Tautomerase family protein: a helical minibinder, swap by swap

Our target is a tautomerase family protein from Pseudonocardiaceae, and our binder is a 68-residue minibinder.

Target sequence: MPFVRITLSTDRPEPMRAAVAEGVRSALVSALGVPPDDRFQIVDAQPASAFHVDRHFLDGDRRDPVVVEITLTRGRTREMKLALYQAVVANLSEAGVRPDDVLILLRETEREDWSLGGGKMQLLDEDLIRKYGWSPAQD

Starting binder, our first template: MRQLEASELVRIAREVFREEGFDPDENEDDVLGLAYYQYLKQKSTGAGISEEAFRAKVRAYLARKRAQ

Structure prediction before any mutation:
Amino acid sequence: MPFVRITLSTDRPEPMRAAVAEGVRSALVSALGVPPDDRFQIVDAQPASAFHVDRHFLDGDRRDPVVVEITLTRGRTREMKLALYQAVVANLSEAGVRPDDVLILLRETEREDWSLGGGKMQLLDEDLIRKYGWSPAQD
Amino acid sequence: MRQLEASELVRIAREVFREEGFDPDENEDDVLGLAYYQYLKQKSTGAGISEEAFRAKVRAYLARKRAQ
Repeated sequence: MPFVRITLSTDRPEPMRAAVAEGVRSALVSALGVPPDDRFQIVDAQPASAFHVDRHFLDGDRRDPVVVEITLTRGRTREMKLALYQAVVANLSEAGVRPDDVLILLRETEREDWSLGGGKMQLLDEDLIRKYGWSPAQD
Repeated sequence: MRQLEASELVRIAREVFREEGFDPDENEDDVLGLAYYQYLKQKSTGAGISEEAFRAKVRAYLARKRAQ
């Protein structure tokens, strides 16, 4: 159930923006075992002038940044997070995005921090957890 | 259905671009986006696409692009 916000410039055409979004989804599947049809993404295309990124920070070269913000529930290890970051960069590189352009922020939350419709806390609902096979909340 | 390799998807997209009057070199990011979207989807879902179906998707995109 990860939620993803991808911010990138309108200089990248629609098909590339779609491939980036698909690349992030595919990385969540491969690195974290997210179900392939579990997709919650917003692609936020902004003018290139809106991006204020230190081009050479950490000896990199950021020419046309792609910012990937991933919000998910707590429970992944450092190793799983690293695998996720590497999978995102690899998939986006296949779509033509330079690795140095990819910035990833991962935000961990509790299950109670999610309301997925109707003002309800679906991630704490035992019937829905059973129905959709979500990992049980840690006791 | 056979999963097309990334190079095959790129080649097909370039062919359709030329057929529809678009220079694939001037539209390289569009070509790569269409091809790698499909490639990544095949890899993660296991479902393939026929060459004919992929050509149709590329033509549909170009029709939308032409209308804008």

Every structure and every change in binding described here was computed from models, and none has been tested in the laboratory.

We began with Y37N. Y37 sat on the binder's second helix, with its ring against the target's A18, A19 and E22. The variant was predicted to bind far more weakly, so the template kept Y37. The model gave no reliable placement for N37. A likely reason is size: asparagine is small and polar, and cannot cover what an aromatic ring covers.

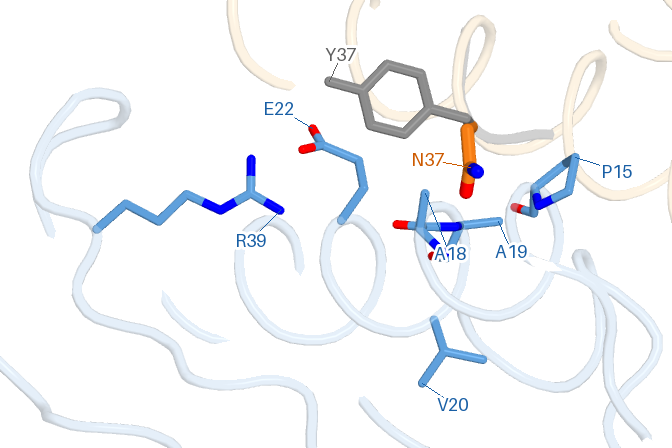
Y37N, with the old side chain in gray, the new one in orange and target residues P15, A18, A19, V20, E22 and R39 in blue. Each close-up shows one of several predicted models, with close polar atoms joined by dashes; the text counts only contacts that most of the models share.

Next came Y61F, on the third helix, where Y61 rested against the target's P15. This swap removes one hydroxyl and keeps the ring. Computed binding went down, though not as drastically as with Y37N, and Y61 stayed. F61 had no dependable pose. Since the ring was retained, the loss suggests that the hydroxyl matters, but the contacts don't show how.

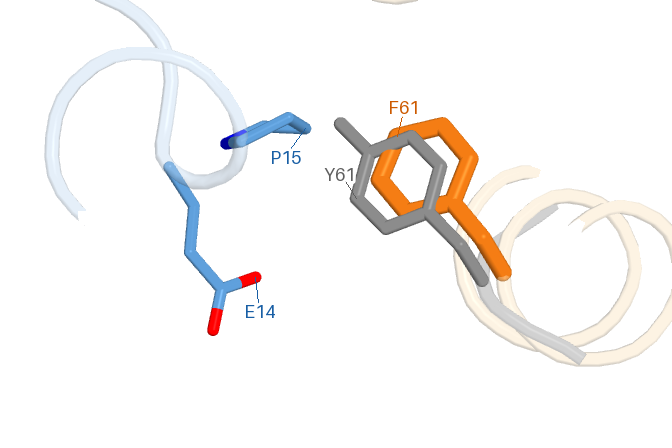
Y61F, drawn with target residues E14 and P15.

The third variant was L34R. L34, on helix 2, also packed against the target's P15. Predicted affinity decreased sharply, and the template was unchanged. R34 could not be placed with confidence. Our inference is that a long, charged side chain is a poor substitute for a compact greasy one beside a proline.

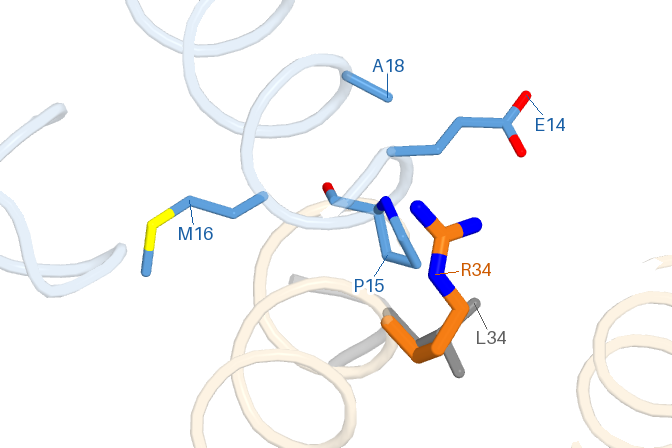
L34R, drawn with target residues E14, P15, M16 and A18.

We then looked at D30L. D30, again on helix 2, lay against the target's P13. On paper, leucine beside proline sounds attractive. In the prediction, the variant came out far behind, and D30 was retained. L30 had no trustworthy pose, so the contacts explain little; losing the negative charge may be part of the cost.

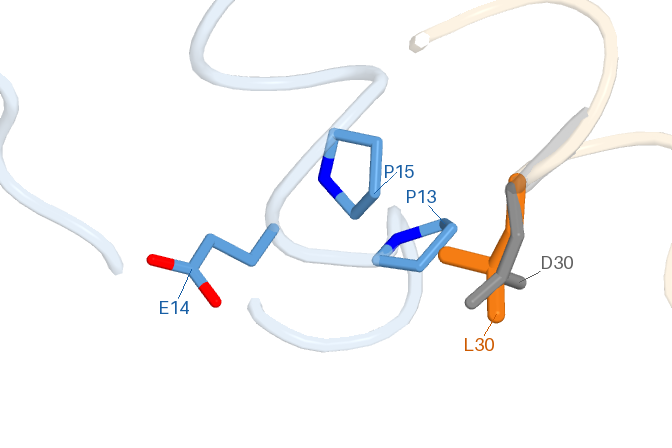
D30L, drawn with target residues P13, E14 and P15.

K43Y came next. K43, toward the end of helix 2, formed a salt bridge with the target's E94. Replacing it with tyrosine was predicted to weaken binding severely, and K43 remained. The model did not settle on a position for Y43. The simplest inference is charge: tyrosine offers an aromatic ring, but no positive partner for E94.

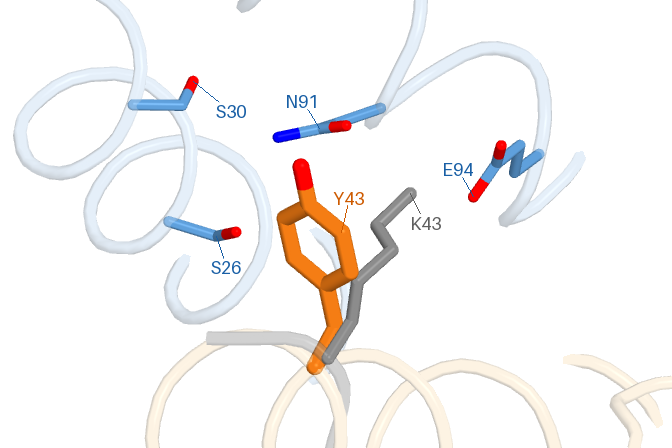
K43Y, drawn with target residues S26, S30, N91 and E94.

The next swap, D29R, reversed a charge near the start of helix 2. D29 had packed against the target's P13 and M16. This variant was predicted to bind more tightly, and it became the new template. R29 kept both of those contacts, added R12, and formed a salt bridge with the target's D64. Elsewhere, the binder's R64 gained a salt bridge with the target's E14. R29 does sit near R12, a like charge, but the new attraction to D64 probably outweighs that.

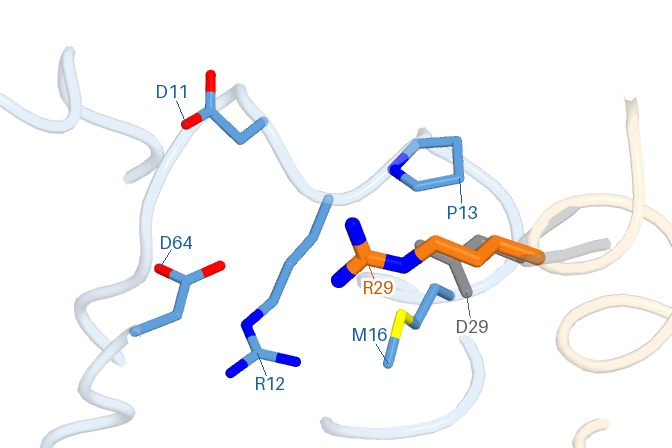
D29R, drawn with target residues D11, R12, P13, M16 and D64.

On that template we returned to position 43 with K43G. The lysine was still paired with the target's E94. Computed binding fell steeply, so K43 stayed once more. G43 made no contact we could rely on. Glycine has no side chain to reach E94, and it also tends to loosen a helix; either could contribute.

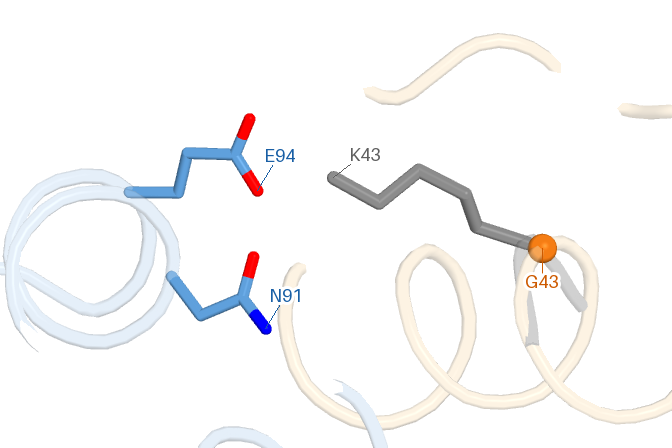
K43G, drawn with target residues N91 and E94.

Then four swaps arrived together: R29E, L34H, S44N and R64F. Before them, R29 bridged to the target's D64, L34 packed on P15, S44 hydrogen-bonded to R25 and touched S26, and R64 bridged to E14. The combination was predicted to bind far more weakly, and all four were dropped. None of the new residues had a confident pose. Two positive charges facing acidic target residues were lost, which plausibly hurt, but the bundle can't tell us how the cost was shared.

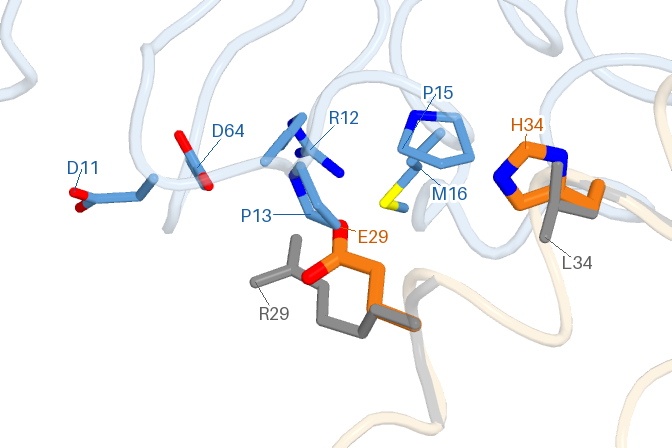
R29E and L34H, drawn with target residues D11, R12, P13, P15, M16 and D64.

G33A is about the smallest swap there is: one methyl group. G33, on helix 2, made only light contact with the target's P15, M16 and A19. Even so, the variant came out far behind in the prediction, and the glycine was kept. A33 was not placed reliably. We infer that the helix lies close to the target here, with little space for even a methyl.

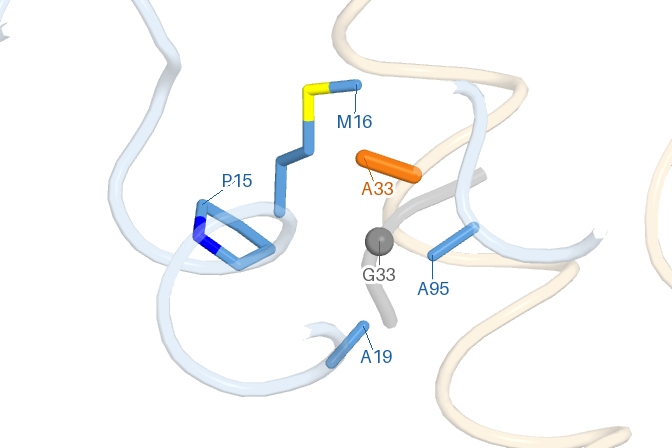
G33A, drawn with target residues P15, M16, A19 and A95.

Another group of four followed, all on helix 2: L34E, Y36M, Y37Q and L40V. The old residues covered a broad stretch of target: L34 on P15, Y36 on E94 and A95, Y37 on A18, A19 and E22, and L40 on N91. Predicted affinity decreased greatly, and the template stood. No new side chain had a confident position. Together the swaps gave up two aromatic rings and put a charge beside P15, a likely recipe for poorer packing, though no single swap can be blamed.

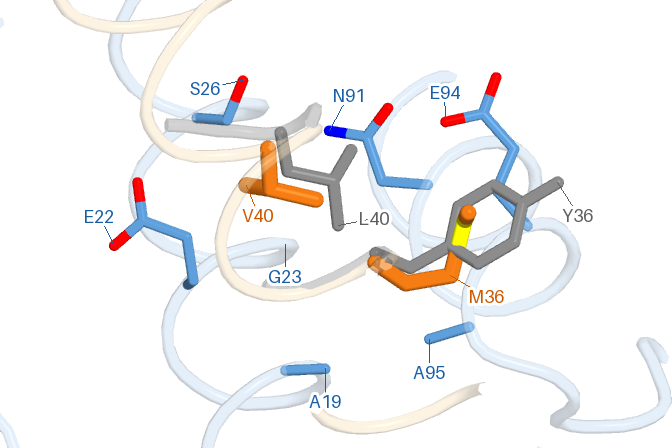
Y36M and L40V, drawn with target residues A19, E22, G23, S26, N91, E94 and A95.

With K41R the charge stayed and its carrier changed. In the template, K41 packed against the target's E22. The arginine variant was predicted to strengthen binding, and R41 was carried forward. R41 still packed on E22 and now formed a salt bridge with it, which is the likely source of the gain. It also lay near R25 and R39, two like charges that seem tolerable here.

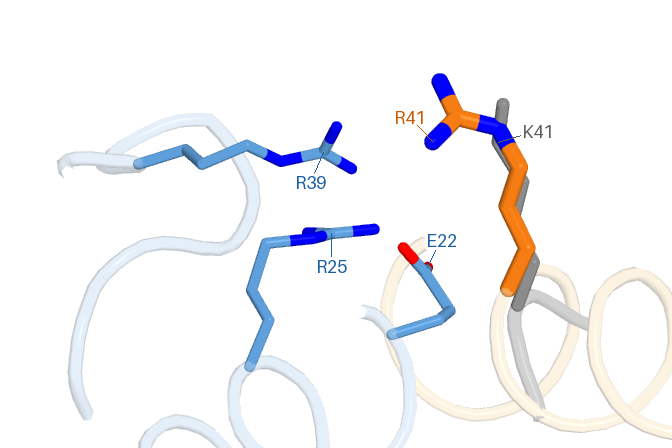
K41R, drawn with target residues E22, R25 and R39.

T45I took us to the far end of helix 2, where T45 had only slight contact with the target's R25 and P36. Computed binding was essentially unchanged, so the template kept T45. I45 packed more firmly on R25, and R29 picked up a hydrogen bond to the backbone of D11. Those additions evidently counted for little in the prediction; this may be a fringe position.

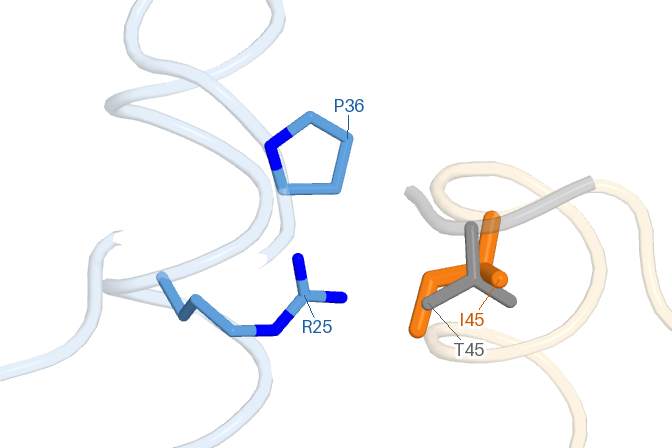
T45I, drawn with target residues R25 and P36.

Next, another foursome: R29N, D30E, R41K and G46N. R29 bridged to the target's D64, D30 packed on P13, R41 bridged to E22, and G46, in a loop, had no steady target contact. The set was predicted to bind much more weakly, and none of it was kept. All four new residues lacked a dependable pose. Asparagine has no charge to offer D64, which may be part of the story, but the swaps can't be separated.

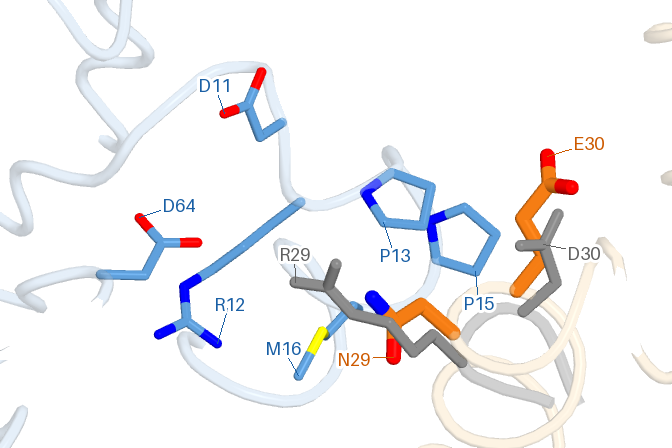
R29N and D30E, drawn with target residues D11, R12, P13, P15, M16 and D64.

D30Y revisited the aspartate that lay on the target's P13. Binding was again predicted to weaken severely, and D30 stayed. Yet here the pose was clear: Y30 packed on both P13 and P15, and R29 gained a hydrogen bond to the backbone of D11. Against that, R64 lost its salt bridge with E14. That loss may matter, but the contacts alone don't account for so large a drop.

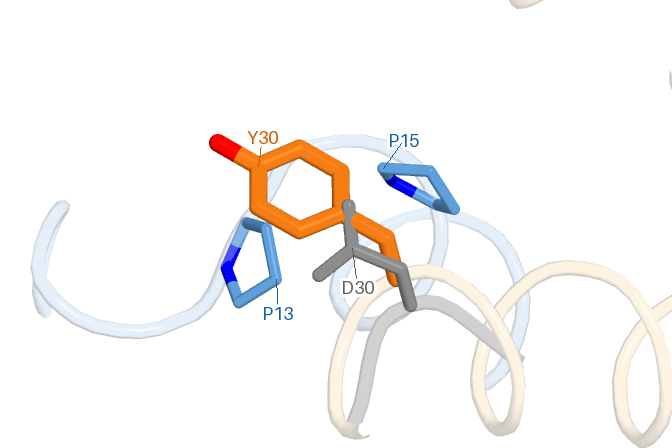
D30Y, drawn with target residues P13 and P15.

The following variant combined Q3M, V10R, Y36Q and R41K. Q3, in a loop, and V10, on helix 1, had no steady target contact; Y36 packed on E94 and A95; R41 bridged to E22. The combination came out ahead in the prediction, and all four swaps entered the template. R10 formed a salt bridge with E94, while K43 let go of that same residue. Q36 packed on A19, E94 and A95 and hydrogen-bonded to the backbone of N91. K41 kept the bridge to E22, and M3 still touched nothing steadily. The new polar contacts probably helped, but the swaps were never separated.

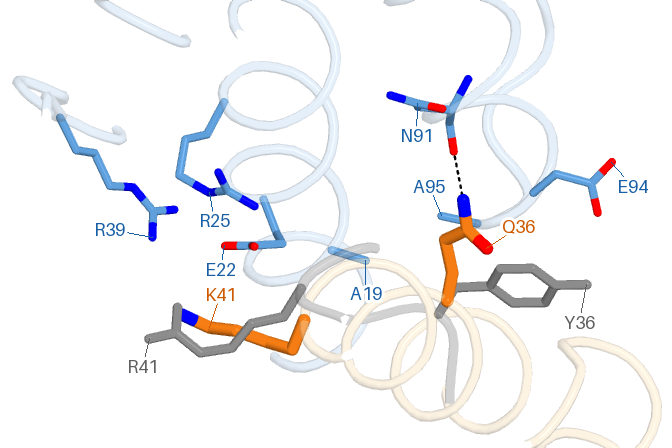
Y36Q and R41K, drawn with target residues A19, E22, R25, R39, N91, E94 and A95.

Q36N then shortened that new glutamine by one carbon. Q36 had been touching A19, E94 and A95 and bonding to the backbone of N91. The variant was predicted to bind far more weakly, and Q36 stayed. N36 bonded to the backbone of E94 instead and lost A19, while the salt bridges from R10 to E94 and from K41 to E22 disappeared. Asparagine's shorter reach is the likely reason.

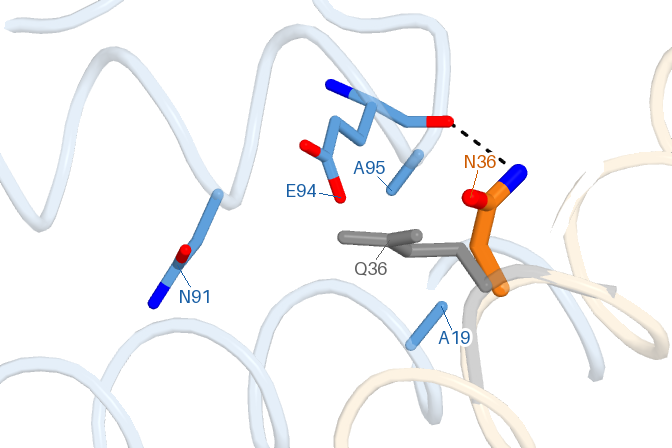
Q36N, drawn with target residues A19, N91, E94 and A95.

That was the last variant, so the best design is the template carrying Q3M, V10R, D29R and Y36Q, with K41 back to its original lysine. It is predicted to bind far more tightly than the starting binder.

Best design: MRMLEASELRRIAREVFREEGFDPDENERDVLGLAQYQYLKQKSTGAGISEEAFRAKVRAYLARKRAQ

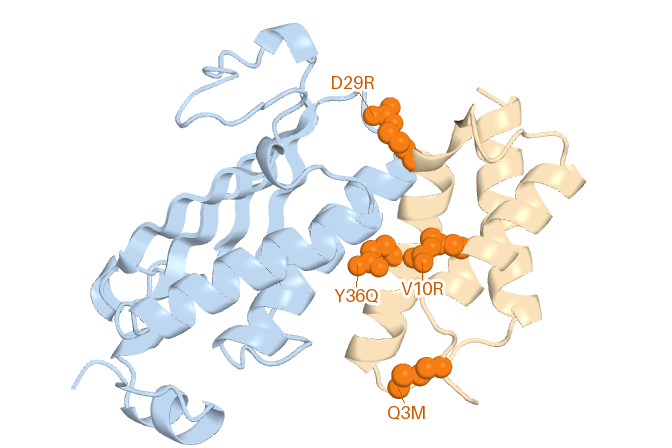
The whole complex, with the target in pale blue, the binder in pale orange and the side chains that differ from the start as orange spheres.

What does this target want from a binder? The predictions favor a second helix that does most of the work. Y37 should stay a large aromatic over A18, A19 and E22, and L34 a greasy side chain on P15. G33 should stay tiny. D30 is best left alone: leucine and tyrosine both failed there, for reasons we can't fully see. Around this core, the predictions favor positive charges facing the target's acids: R29 near D64, K41 or R41 at E22, R64 at E14, and R10 or K43 at E94. In the final model R29 bonds to the backbone of D11 rather than bridging to D64, so its exact partner is uncertain. Q36 suits its site, though its benefit was seen only in company, and asparagine is too short. Y61 should keep its hydroxyl. The things to avoid are a charge in place of L34, a small polar residue in place of Y37, and the loss of K43's charge, which was costly both times it was tried alone, before R10 was there to engage E94.